The binder, a nanobody, covered a patch of β-strands and an adjoining loop on a secretion system C-terminal sorting domain-containing protein from Cecembia lonarensis. Nothing was measured in the laboratory: all structures were predicted, and each effect was judged from the modelled interface.

Target sequence: MVYQDGSNLLSSIVAIKVLERPEPIITLGYVLKENQNSHLNSVQLDVNFKHLKTPVQQVAFYVNDVFLGSSNSFPFTYIWDYVLPGSYRVKAIATDDFGGELVSDYIMVEIDQPNATQEEQGPLLINYSIGPNPTLDYLNLLFDSLESGWDIEVDIIGMSGDQAESYRTIMIGNEVTLDLGHLRPGSYLIYLKGSQKQFPVKRFVKR

Starting nanobody: DVQLVESGGGLVQPGGSLRLSCAASESISSSDIMAWYRQGPGEQRELVAVIFSGGAIEYADSVKGRFTISRDNAKNMVYLLMSNLRPEDTAVYYCNRAGVNPWGQGTQVTVSS

Residues are numbered sequentially along each chain, not by an antibody scheme. The target's strands offered hydrophobic Ile157, Leu189 and Tyr191 beside acidic Asp155, and its loop ran from Met159 to Asp162. The binder met the strands mainly with CDR2, and the loop with framework residues Tyr37, Arg45, Leu47 and Trp103. Each step changed the binder and was compared with the baseline, the best design up to that point.

## Step 1: Positions 52 and 53

Phe52 to Ile with Ser53 to Thr was strongly disfavored by the calculation. In the baseline, Phe52 lay against the target's Asp155, Ile157, Leu189, Tyr191 and Val201, while Ser53 hydrogen-bonded to Asp155. The variant had no reliable pose. Isoleucine may be unable to cover the surface that a flat ring spans, although this pair did not separate the two substitutions.

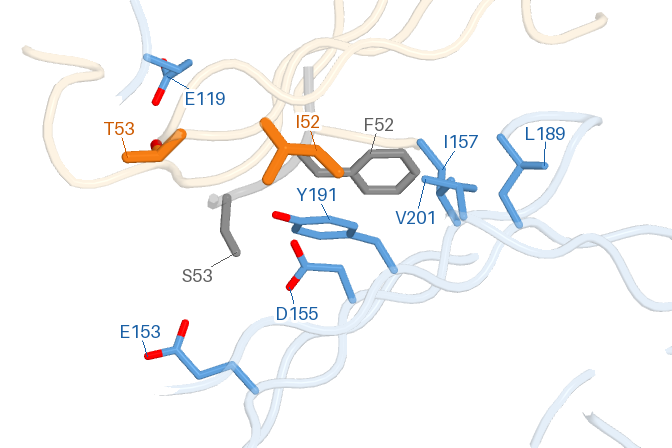
Phe52 to Ile and Ser53 to Thr overlaid on the baseline pose near the target's Asp155, Ile157, Leu189 and Tyr191, with old side chains gray, new ones orange and target residues blue. The close-ups each come from a single predicted structure, whose polar contacts are dashed; the description keeps to bonds found in a majority of the models.

## Step 2: Positions 53 and 58

Ser53 to Val and Glu58 to Val gave what was expected to be a weaker binder, with no dependable placement. Valine lacks the hydroxyl that serine offered the target's Asp155. It is also shorter than Glu58, which had reached the target's Leu189 and Val201. Either loss could have mattered.

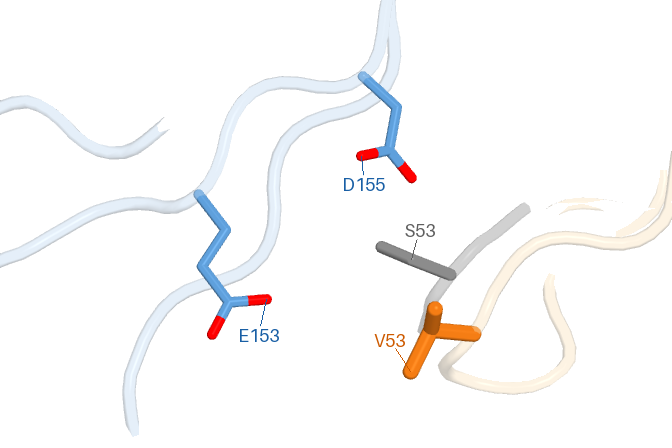
Ser53 to Val on the baseline pose, beside the target's Glu153 and Asp155.

## Step 3: Positions 55 and 56

The calculation disfavored Gly55 to Asp with Ala56 to Leu. Neither residue at 55 held a steady contact, and Leu56 rested on the target's Tyr191 as alanine had. The binder shifted, bringing its Ala98 against the target's Ala164 and its Leu47 away from the target's Leu189. The larger side chains thus found no new partners themselves.

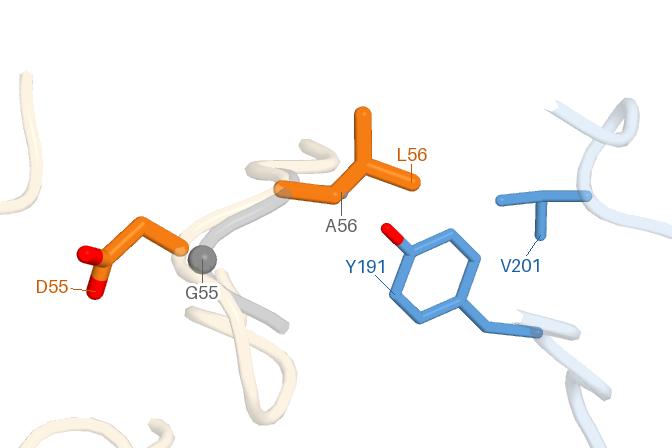
Gly55 to Asp and Ala56 to Leu near the target's Tyr191 and Val201, with the old binder overlaid on the new pose.

## Step 4: Positions 54 and 99

With Gly54 to Leu and Gly99 to Asp, the design was expected to bind more weakly. Gly54 had grazed the target's Asp155, Tyr191 and Lys193; in a shifted pose, leucine leaned on Lys193. Asp99 in CDR3, like the glycine before it, only brushed the target's Ala164. These contacts did not explain the decline.

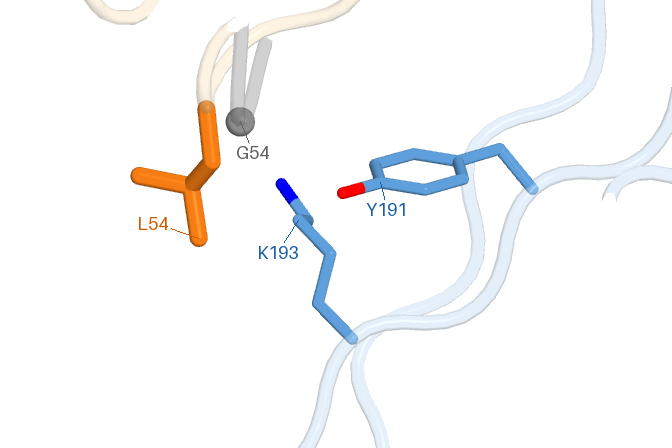
Gly54 to Leu beside the target's Tyr191 and Lys193, with the old binder overlaid on the new pose.

## Step 5: Positions 50 and 54

Val50 to Asn with Gly54 to Ile was expected to be a far weaker binder, and could not be placed confidently. Val50 had sat at the edge of the target's Ile157 and Leu189, where a polar amide would probably lack hydrogen-bond partners. Branched isoleucine may also have strained the CDR2 turn at 54.

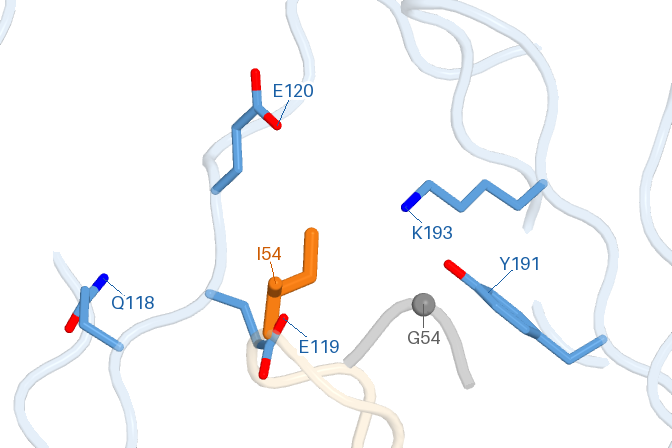
Gly54 to Ile on the baseline pose, near the target's Glu119, Tyr191 and Lys193.

## Step 6: Positions 52 and 99

Phe52 to Asn and Gly99 to Phe were heavily disfavored by the calculation, leaving the pose unresolved. A small polar residue replaced the ring covering the target's Ile157, Leu189 and Tyr191, which seemed the likelier cause. Added bulk at 99, previously in faint contact with the target's Ala164, could have contributed.

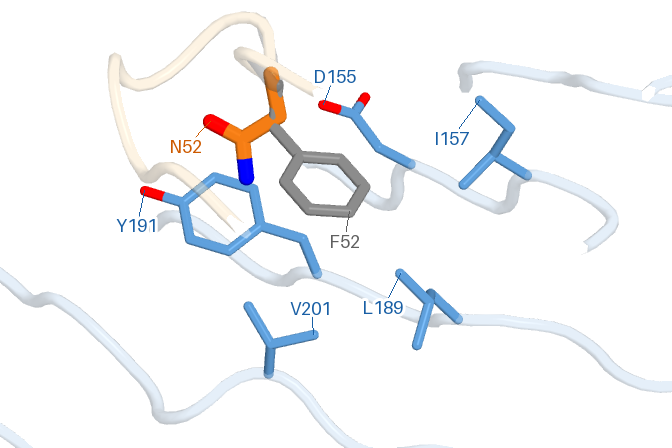
Phe52 to Asn on the baseline pose, facing the target's Asp155, Ile157, Leu189, Tyr191 and Val201.

## Step 7: Positions 58 and 99

Glu58 to Leu with Gly99 to Trp yielded an expected weaker binder. Leu58 kept the target's Leu189 but lost Val201, while Trp99 reached the target's Glu165 and Ser166. The binder moved, and its Phe52 left the target's Asp155. New contact at the margin apparently did not repay the loosening around CDR2.

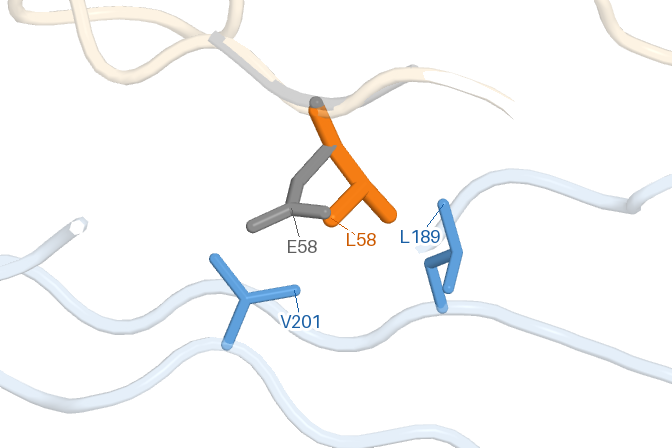
Glu58 to Leu beside the target's Leu189 and Val201, with the old binder overlaid on the new pose.

## Step 8: Positions 35 and 54

Ala35 to Phe with Gly54 to Asp was sharply disfavored by the calculation. No trustworthy pose emerged. Ala35 of CDR1 had just touched the target's Ile157, so a ring may have overfilled that space. Asp54 would also have put a negative charge near the target's Asp155.

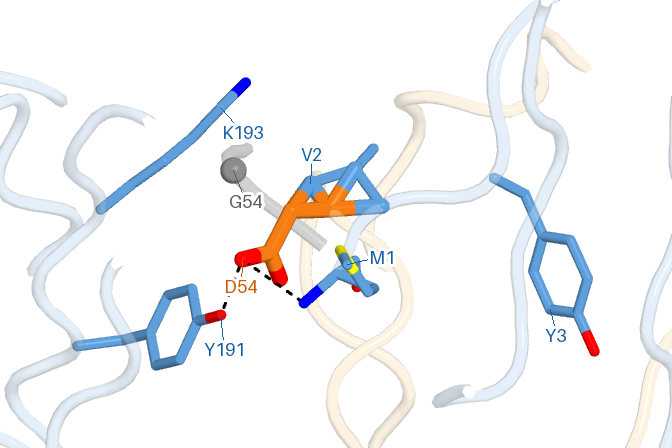
Gly54 to Asp with the target's Met1, Val2, Tyr3, Tyr191 and Lys193.

## Step 9: Positions 54 and 56

Gly54 to Tyr and Ala56 to Lys left the expected binding essentially unchanged, and the baseline was retained. Tyr54 lay on the target's Lys193, and Lys56 extended from the target's Tyr191 to Val201. As the pose moved, the binder's Leu47 lost the target's Leu189, perhaps cancelling the gains. Both positions could evidently accept large residues in this combination.

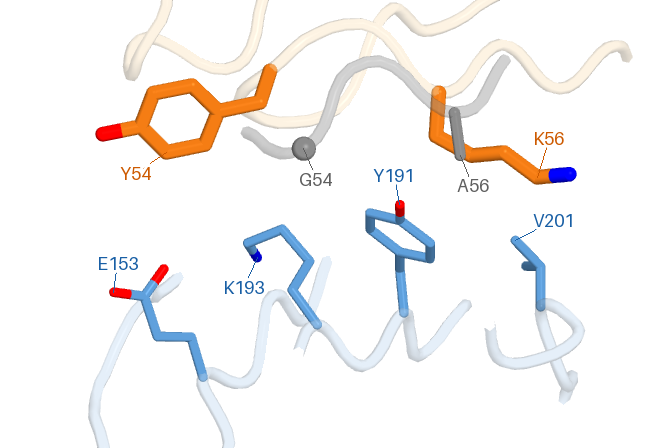
Gly54 to Tyr and Ala56 to Lys among the target's Glu153, Tyr191, Lys193 and Val201.

## Step 10: Positions 35 and 58

The pairing of Ala35 to Ile and Glu58 to Asp was disfavored by the calculation. Ile35 pressed on the target's Ile157, and Asp58 kept the target's Val201 but exchanged Leu189 for a salt bridge with Arg203. The accompanying shift brought the binder's Lys64 near that same arginine, pairing like charges. It also broke the hydrogen bonds from the binder's Tyr37 to the target's Gly158 backbone and from the binder's Ser53 backbone to the target's Asp155, which Phe52 also left. These losses probably outweighed the local gains.

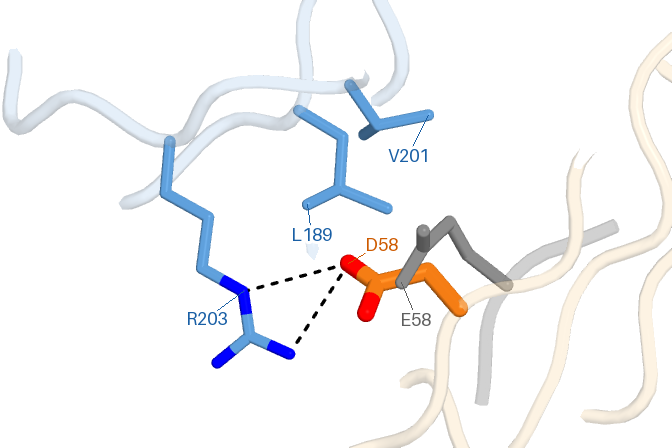
Glu58 to Asp beside the target's Leu189, Val201 and Arg203.

## Step 11: Positions 53 and 54

Ser53 to His with Gly54 to Tyr was expected to be a weaker binder, and its placement was uncertain. Tyr54 had been tolerated in step 9, albeit with a different partner. Suspicion therefore fell on histidine, whose ring may not reproduce serine's close hydrogen bonding to the target's Asp155.

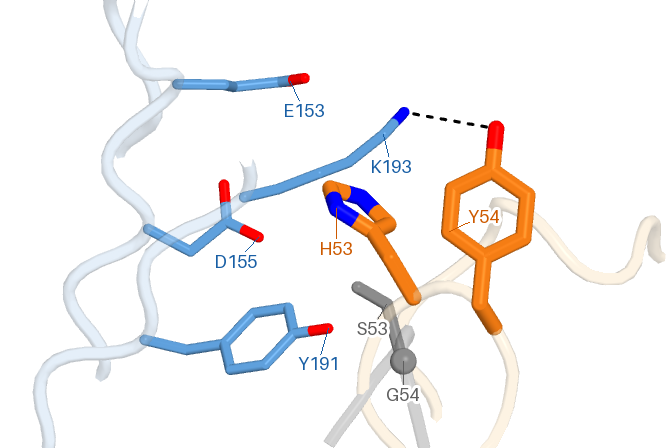
Ser53 to His and Gly54 to Tyr near the target's Glu153, Asp155, Tyr191 and Lys193.

## Step 12: Positions 52 and 53

Phe52 to Asp with Ser53 to Pro was disfavored by a wide margin and gave no credible pose. Aspartate would bring a charge onto the target's hydrophobic patch, next to its acidic Asp155. Proline has neither a hydroxyl nor a backbone NH to donate to that residue.

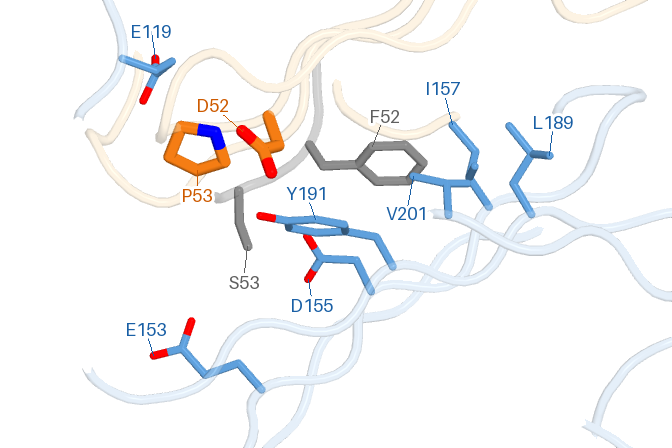
Phe52 to Asp and Ser53 to Pro on the baseline pose, near the target's Asp155, Ile157, Leu189 and Tyr191.

## Step 13: Positions 50 and 55

After Val50 to Leu and Gly55 to Asp, much weaker binding was expected, and the model settled on no firm pose. Leucine kept the hydrophobic character beside the target's Ile157 and Leu189, but its shape may have fitted poorly. Asp55, also present in the disfavored step 3, may have disturbed the CDR2 turn.

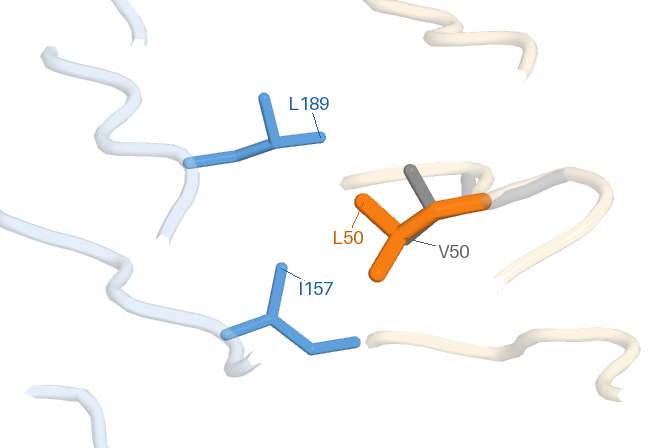
Val50 to Leu on the baseline pose, facing the target's Ile157 and Leu189.

## Step 14: Positions 98 and 100

Ala98 to Asn with Val100 to Gly was favored by the calculation and became the baseline. Val100 had made no lasting contact, whereas Gly100 formed backbone-to-backbone hydrogen bonds with the target's Gly161 and Asp162. Glycine's flexibility plausibly let CDR3 approach that loop. Asn98 still grazed the target's Ala164 but no longer Ile157. In the adjusted pose, the binder's Val50 settled on the target's Ile157, and its Ser53 gained a hydrogen bond to the target's Lys193. Neither substitution was tested alone.

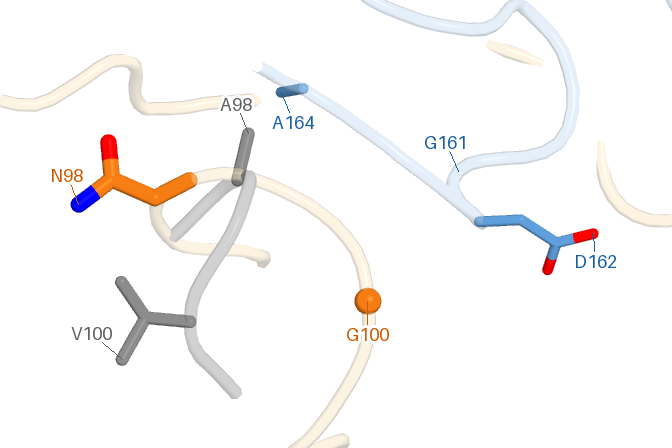
Val100 to Gly and Ala98 to Asn near the target's Gly161, Asp162 and Ala164, with the old binder overlaid on the new pose.

## Step 15: Positions 30 and 56

Ser30 to Glu and Ala56 to Tyr produced an expected stronger binder, and both were carried forward. The pose shifted, and Tyr56 covered the target's Val201 as well as Tyr191. Position 30 made no steady contact before or after, so the ring was the likelier contributor. Lys56 had reached the same residues without net gain, suggesting that side-chain shape or the accompanying substitutions also mattered.

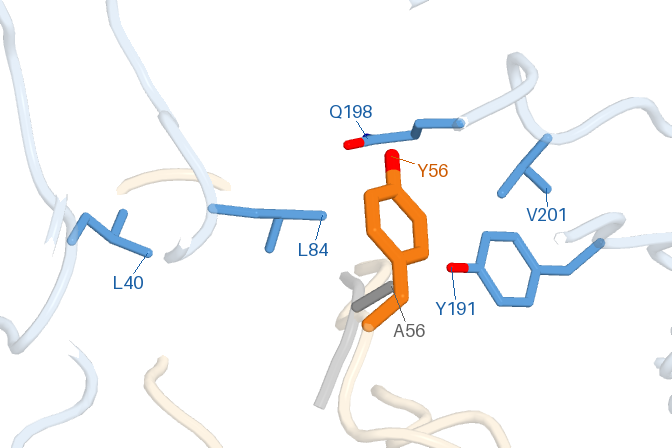
Ala56 to Tyr among the target's Leu40, Leu84, Tyr191, Gln198 and Val201.

## Step 16: Positions 53 and 59

The calculation favored Ser53 to Thr with Tyr59 to Phe, and both were kept. Threonine preserved the hydrogen bonds to the target's Asp155 and Lys193 while adding packing on Asp155. Tyr59 had lacked a steady partner, but the less polar Phe59 met the target's Leu84. As the pose shifted, the binder's Ser17, Tyr56 and Leu81 reached the target's Val66, His39 and Leu68, respectively. Threonine's acceptance here suggested that losing Phe52 had been the main problem in step 1, although the backgrounds differed.

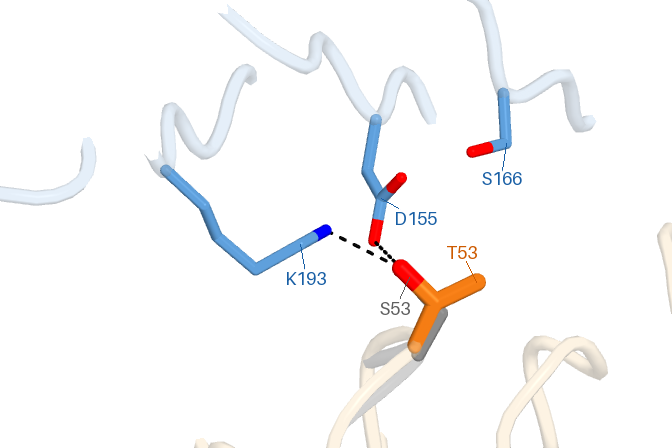
Ser53 to Thr beside the target's Asp155, Ser166 and Lys193, with the old binder overlaid on the new pose.

## The final design and the target's preferences

The best design combined steps 14, 15 and 16. It had a confidently modelled interface and was expected to be a far stronger binder than the starting nanobody.

Final nanobody: DVQLVESGGGLVQPGGSLRLSCAASESISESDIMAWYRQGPGEQRELVAVIFTGGYIEFADSVKGRFTISRDNAKNMVYLLMSNLRPEDTAVYYCNRNGGNPWGQGTQVTVSS

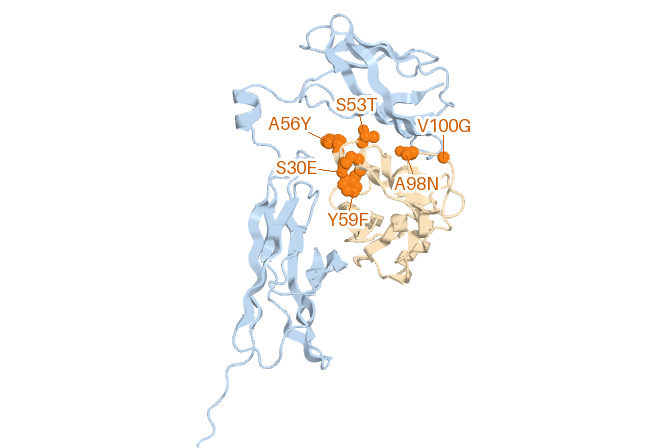
The whole final complex, with the target pale blue, the binder pale orange and side chains that differ from the start as orange spheres.

Because substitutions came in pairs, individual preferences remained inferences. On the strands, the predictions favored an aromatic ring at binder position 52 over the target's Ile157, Leu189 and Tyr191, with compact, hydrophobic Val50 alongside. They favored a small hydroxyl-bearing residue at 53 for the target's Asp155 and Lys193, and tyrosine at 56 across its Tyr191 and Val201.

At the target's loop, the predictions favored hydrogen bonds to the backbone, made by the binder's Tyr37, Arg45 and Leu47 and a flexible Gly100. The binder's Phe59 and Leu81 extended hydrophobic contact to a second patch around the target's Leu84, Val66 and Leu68.

The predictions disfavored designs that replaced the ring at 52, removed the hydroxyl at 53, enlarged 35 or 99, altered 50 or 58, or placed aspartate at 54 or 55. They also disfavored added contacts that came at the cost of the binder's hold on the target's Asp155 and loop backbone.